A lone tyrosine, set in a helix between an arginine and a lysine, is the landmark of this site on the anti-sigma F factor antagonist from Bacillota. Around it lies a mostly helical surface with hydrophobic, polar and charged side chains and several glycines.

The target sequence: MWLEKKGEALIVRLEGELDHHYASKIKDGIDGAIMVGDVRKIIFDFSRVVFMDSSGIGTIIGRYKLMQAVGGSVCAFGMSKRLNKIIAMSGILKIITIYKTEQEATGGCG

The starting design, a 66-residue minibinder with two helices: SPLMSEEEVVREYREFERRPFAFLEREFAGDPEGQRFVRRLRENSAGDLARILATTRALRRRKRAQ

The predicted pose of the binder on its target:
């Protein structure tokens, strides 16, 4: 996991399998960055993510709800074919927009 | 955008969960593994509410101190 701040956007670069351990690190990283301030948008980079279990998906949903509570927004980019079925079945597409590219996400999120 | 009150956070959390989880329950109707997956999502989501409220409280305290 790598966090990159671009203005008020926090880009959360993820890779591999989002399991219980990874989910905990994502929550700590994002919630910590929000507490520092100036985070109005969270942009998840899924381009190197190959799998999510229920902990991984629940973390994405939970960070969406957290951003709603603080007046911000969440989106993502880079969904792979491997993730496509998992993401479609998870209902994440009902709550966030997933763009093809980082540039589209940066321009469209919020 | 102003911070939501704790009452608003709880209400919006519950209303928001109802729609996506109802959708997933329909998609996984007749699929025991899918139903178990949705149940785990509900449990993870419920546990996260306390964290969301704690973060919102901490942000309010910082705003008042500024």

All structures and binding changes here are computed from modelled interfaces, and none is measured. Each round makes one or two swaps in the parent sequence, the best binder design so far. The starting design has no reliable placement on the target, so it offers no contacts to reason from.

## Round 1: position 55

What does T55S, which removes a methyl group from the binder's second helix, do to binding? The variant is predicted to bind more weakly. Neither version is placed with confidence, so the result is uncertain and cannot be traced to a contact. T55 stays.

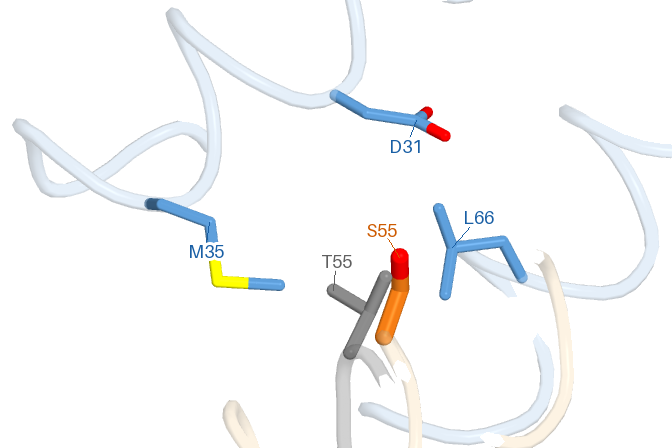
T55S near target D31, M35 and L66, with the old side chain gray, the new one orange and target residues blue. Each close-up shows one of several predicted models, with close polar atoms joined by dashes; some don't hold up in repeat predictions, and the text doesn't count them.

## Round 2: positions 4 and 59

How does M4A+L59F fare, shortening a loop residue while putting a ring on the second helix? It is a poorer predicted binder. The pose remains unresolved, and either swap could be responsible. Both are dropped.

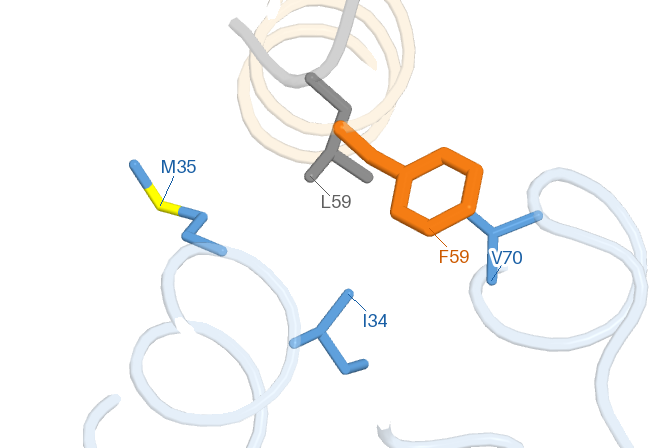
L59F with target I34, M35 and V70.

## Round 3: positions 41 and 52

What follows from L41M+I52G, both in the second helix? The pair is computed to be unfavorable and is discarded. Glycine gives up a side chain and tends to destabilize helices, a possible cause, but there are no trustworthy contacts and the swaps cannot be separated.

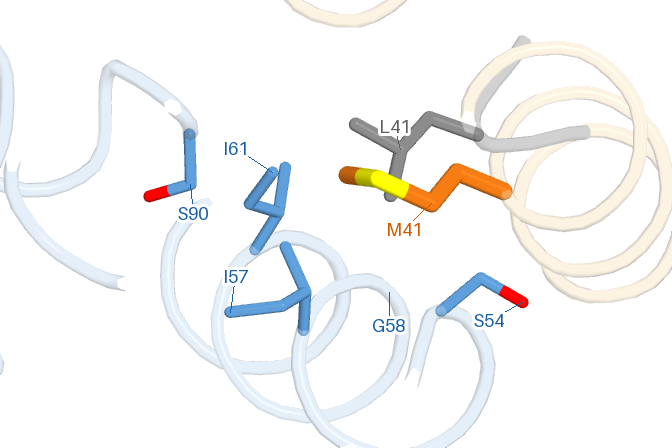
L41M with target S54, I57, G58, I61 and S90.

## Round 4: position 41

Suppose L41F replaces the branched leucine with a flat ring: what happens? The result is a predicted loss, and L41 remains. The binder still has no settled position, so the contacts offer no explanation.

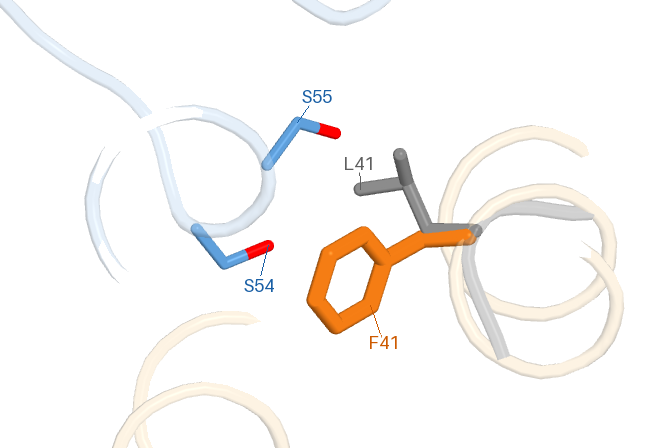
L41F with target S54 and S55, the old binder laid onto the new pose.

## Round 5: position 52

What is the effect of I52Q, a polar amide in place of a hydrocarbon? The variant is expected to be a weaker binder and is set aside. Both glycine and glutamine remove hydrophobic surface here, although without a dependable pose that link is speculative.

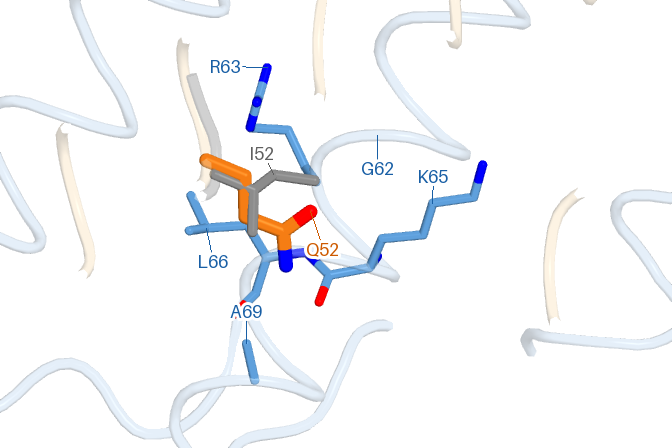
I52Q with target G62, R63, K65, L66 and A69.

## Round 6: position 23

How does F23Y, adding a hydroxyl to a ring on the first helix, compare with the parent sequence? Predicted binding is about the same. The variant can be placed, with its Y23 just grazing target M89, but so marginal a contact would be expected to add little. F23 is retained.

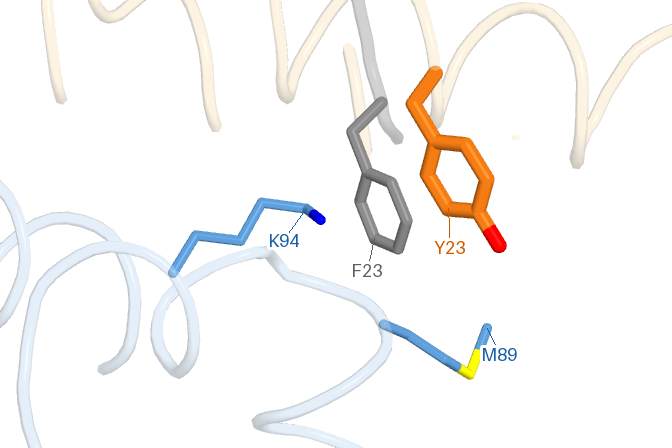
F23Y with target M89 and K94.

## Round 7: position 55

What comes of T55W, which installs the largest side chain? It is predicted to bind more weakly and is not kept. Both a smaller and a larger residue have now fallen behind threonine, though neither gives a pose firm enough to show why.

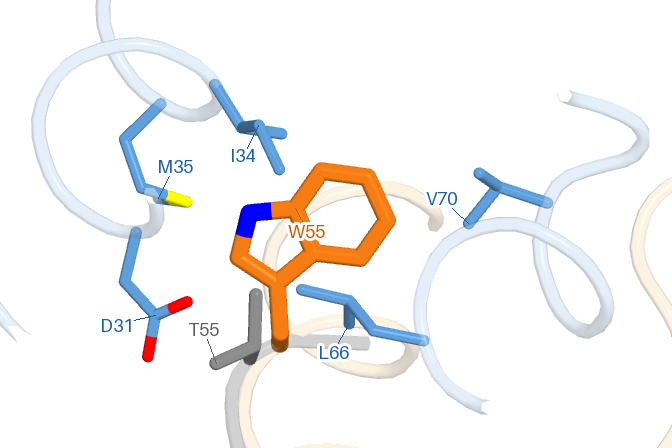
T55W with target D31, I34, M35, L66 and V70.

## Round 8: position 48

What happens when D48W trades a negative charge on the second helix for a large aromatic group? The swap is computed to be unfavorable, so D48 stays. With the placement uncertain before and after, lost charge and added bulk cannot be told apart.

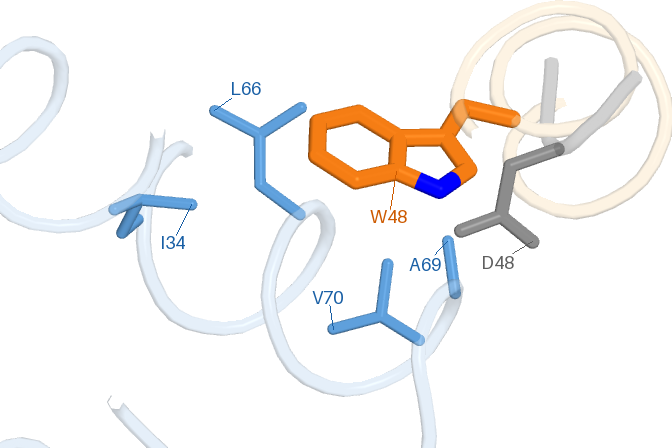
D48W with target I34, L66, A69 and V70, the old binder laid onto the new pose.

## Round 9: positions 44 and 62

How does N44Y+R62L, which makes two spots on the second helix more hydrophobic, turn out? This is a poorer predicted binder, and neither swap survives. No credible interface emerges to show which one matters.

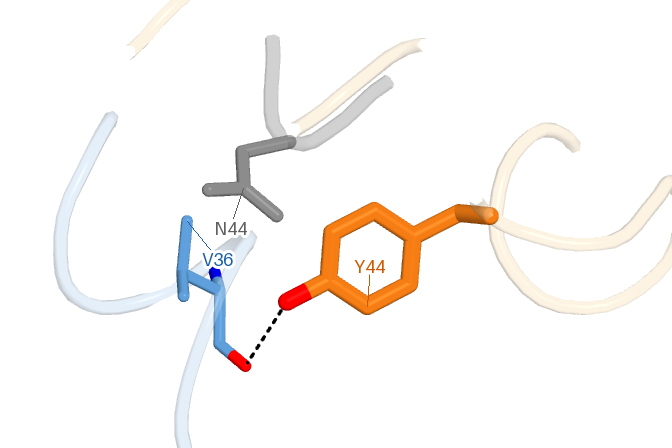
N44Y with target V36, the old binder laid onto the new pose.

## Round 10: position 52

Where does I52Y leave the design? It brings a predicted loss, again with an unreliable pose. Tyrosine has ample hydrophobic surface, so that property alone cannot explain the results at this position. Isoleucine's shape may also count, and I52 is kept.

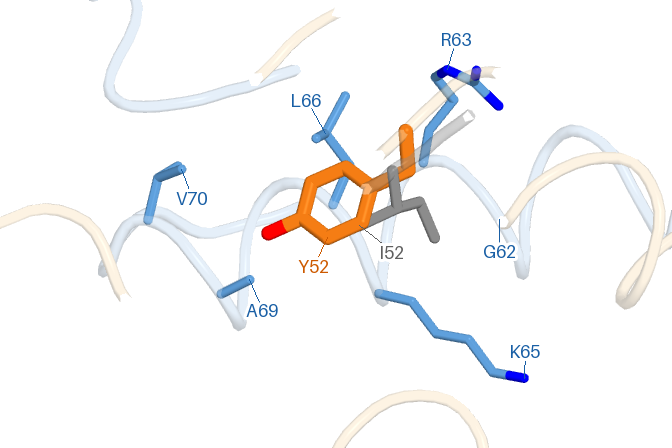
I52Y with target G62, R63, K65, L66, A69 and V70.

## Round 11: position 16

What does F16I, from a ring to a branched chain on the first helix, change? Computed binding is essentially level. The variant does take up a defined position, with its I16 against target Y64, K65 and Q68. Those contacts bring no predicted advantage over the unplaced parent sequence, which keeps F16.

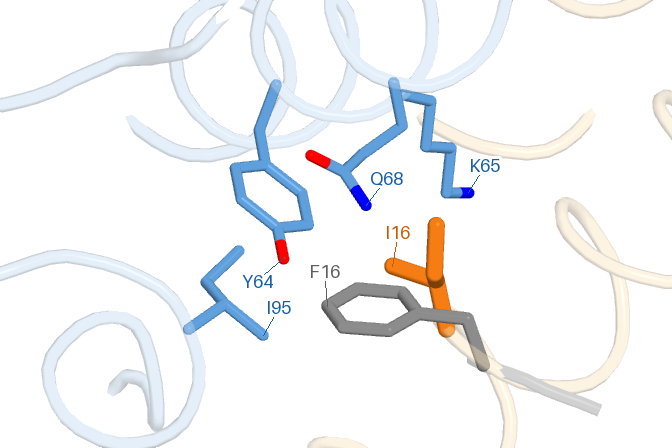
F16I with target Y64, K65, Q68 and I95.

## Round 12: position 37

How does the binder respond to F37M, a flexible chain replacing a rigid ring in the second helix? It is expected to be a weaker binder, and F37 remains. The model cannot place either version reliably, leaving the cause open.

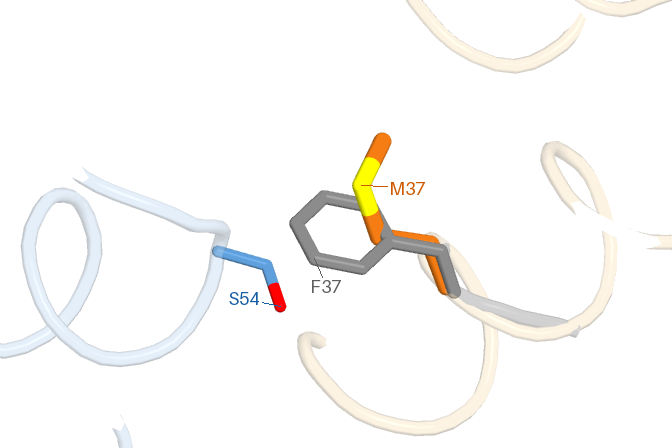
F37M with target S54, the old binder laid onto the new pose.

## Round 13: position 20

What is the result of P20F in the first helix? The variant is predicted to bind far more tightly and becomes the parent sequence. Where the proline design had no settled pose, binder F20 now rests against target I61 and G91.

Glycine has no side chain, so it leaves room for a ring to lie close while isoleucine supplies a hydrophobic neighbor. That fit plausibly anchors the binder. Removing proline, which cannot donate a backbone hydrogen bond, may also steady the helix.

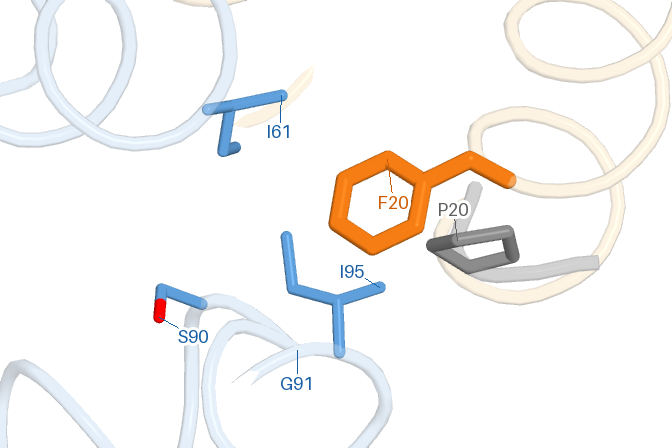
P20F with target I61, S90, G91 and I95.

## Round 14: position 59

What does L59H, a polar ring late in the second helix, do to this interface? It is computed to be unfavorable, and L59 stays. The leucine touches target V70, while the histidine touches both V70 and I34. Elsewhere, binder V9 meets target A69, binder T55 meets target D31, and binder R62 hydrogen-bonds to the backbone of target G37.

The added contacts do not explain the result. Histidine may pay for shedding water beside hydrophobic residues. Since L59F also appeared in a predicted loss, though paired and poorly placed, ring shape could matter too.

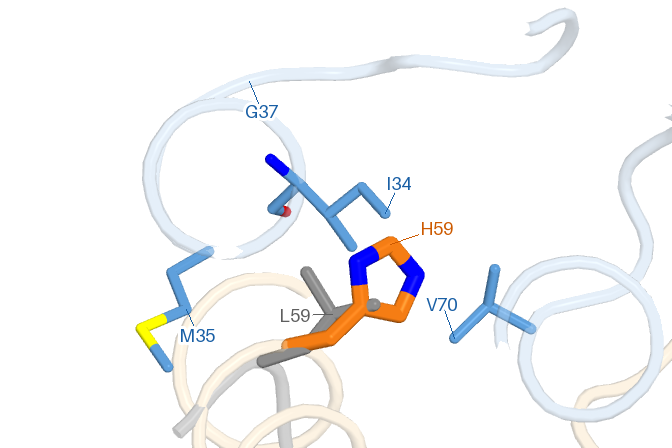
L59H with target I34, M35, G37 and V70.

## Round 15: positions 20 and 37

How does F20W+F37Y, enlarging a ring on each helix, compare? Predicted binding hardly moves, so the parent sequence is unchanged. Binder W20 contacts target I61 and G91, just as F20 does. Binder F37 lies against target S54, I57, M89 and S90, whereas Y37 keeps only the serines and adds a hydrogen bond to the S90 backbone.

The new bond may offset the lost hydrophobic packing. Both positions seem to tolerate another aromatic residue, although opposing effects of the two swaps could cancel.

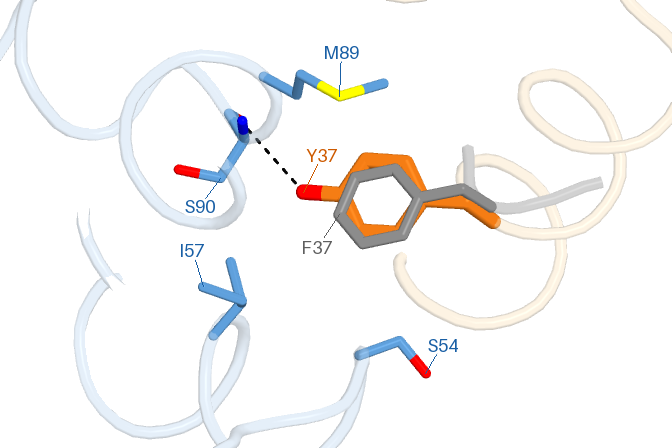
F37Y with target S54, I57, M89 and S90.

## Round 16: position 35

What follows when Q35E adds a negative charge to the second helix? There is no appreciable predicted change. Neither the glutamine nor the glutamate makes lasting contact with the target, which probably explains the indifference. Q35 is left in place.

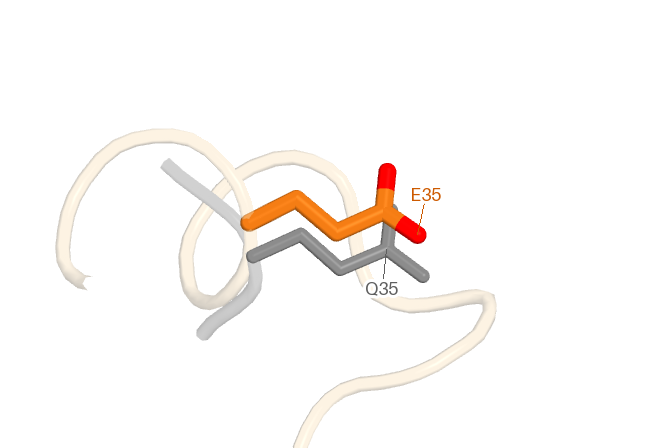
Q35E, with no target residue close enough to be drawn.

## Round 17: positions 3 and 44

What is the combined effect of L3I+N44D, in the opening loop and the second helix? The pair gives a predicted gain, and both swaps are carried forward. Binder position 3 touches target V70 with either side chain. Binder N44 hydrogen-bonds to target S54, its backbone and S55, and leans on S55. D44 sits against both serines, bonding to S54 and to the backbone of S55.

A carboxylate is a strong acceptor for hydroxyl and backbone NH groups, so it may suit this polar spot better than an amide or the bulky tyrosine of round 9. Neither swap is tested alone, however, so the credit belongs to the pair.

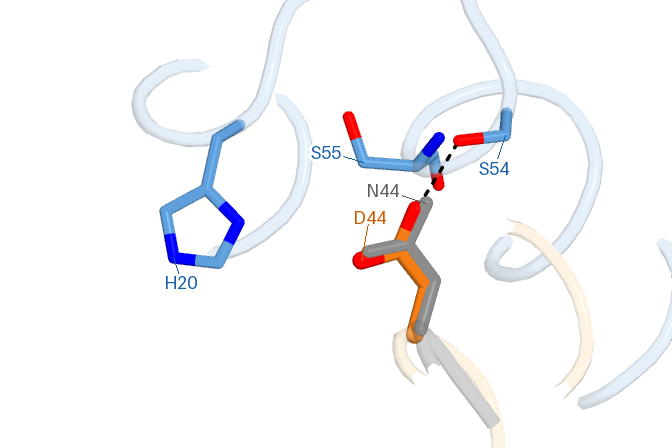
N44D with target H20, S54 and S55.

## Round 18: position 48

What does one extra methylene do in D48E? The variant is a better predicted binder and becomes the parent sequence. Binder D48 only brushes target G58, G62 and R63, while E48 forms salt bridges with K27 and R63 and lies against G62. The longer chain apparently brings the same charge within reach of two positive partners, which the tryptophan of round 8 could not pair with in this way.

Nearby contacts shift too. Binder R51 and R62 gain hydrogen bonds to the backbones of target K27 and M35, respectively. Binder T55 leaves target I34 and M35, and binder R62 leaves target V36.

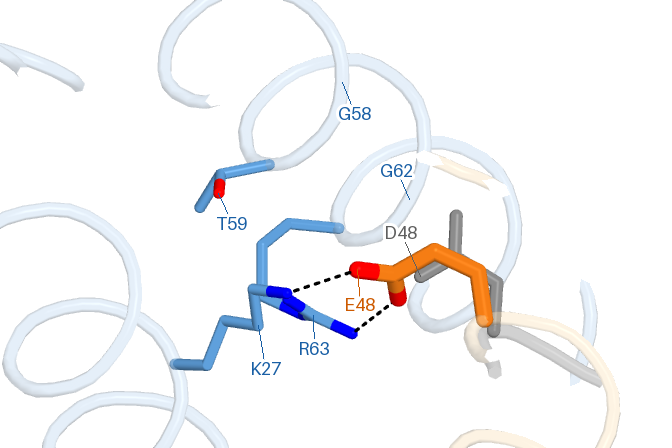
D48E with target K27, G58, T59, G62 and R63.

## Round 19: positions 23 and 37

What happens when F23I+F37L turns two rings into branched chains? The design is predicted to bind far more weakly, and both swaps are dropped. Binder position 23 still touches target K94, but L37 reaches only target S54 and I57, giving up the M89 and S90 contacts of F37. Binder D44 loses its hydrogen bond and packing with target S54 and its bond to the S55 backbone. A new salt bridge from binder E27 to target K94 does not make up the difference.

A ring at 37 may brace this region, including D44. That fits the tolerated tyrosine and the uncertain predicted loss with methionine, but F23I could share the blame.

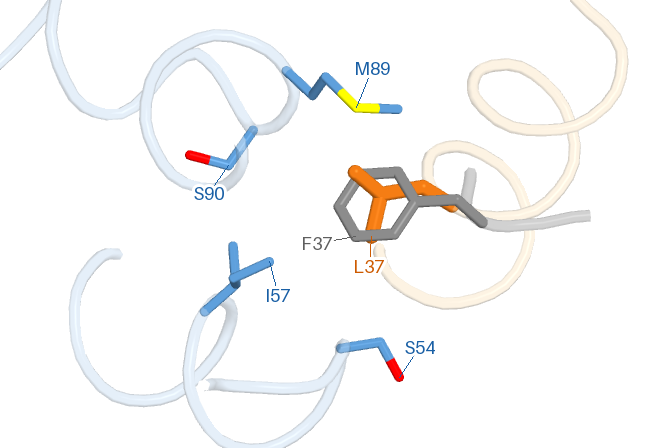
F37L with target S54, I57, M89 and S90.

## What this target wants

The best design is the one from round 18, carrying L3I+P20F+N44D+D48E. It has a confidently modelled interface and is predicted to bind far more tightly than the start.

Its sequence: SPIMSEEEVVREYREFERRFFAFLEREFAGDPEGQRFVRRLREDSAGELARILATTRALRRRKRAQ

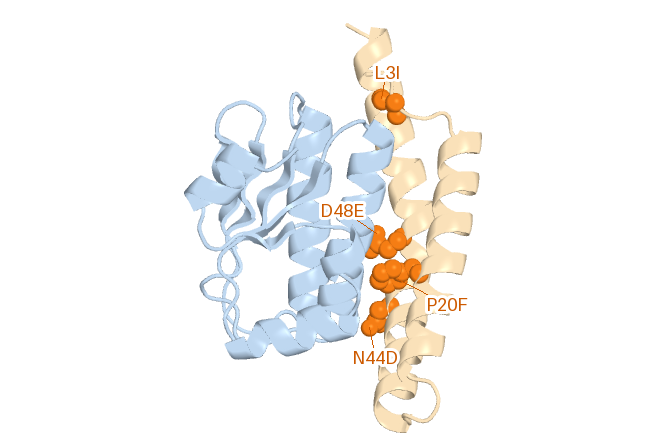
The final complex, with the target pale blue, the binder pale orange and side chains that differ from the start as orange spheres.

The predictions favor an aromatic residue at binder position 20, against target I61 and G91, and another at 37, where phenylalanine spans target S54, I57, M89 and S90. Binder F16, F23, F28 and L41 extend this hydrophobic surface.

Along the second helix, they favor acids of suitable length. The short binder D44, adopted together with I3, hydrogen-bonds to target H20, S54 and S55 in the final model. The longer E48 reaches target K27 and R63. Binder R51 adds salt bridges to target D28 and D31, despite lying near the like charge of R63.

Farther along, the predictions favor keeping binder I52 against target K65 and L66, T55 against L66, and L59 against I34 and M35, although the evidence at 52 and 55 comes from uncertain poses. They disfavor proline at binder position 20, histidine at 59, and removing the rings at 23 and 37 together. Extra contacts alone are a poor guide: the modelled interface appears to reward side chains whose shape, reach and polarity match their partners.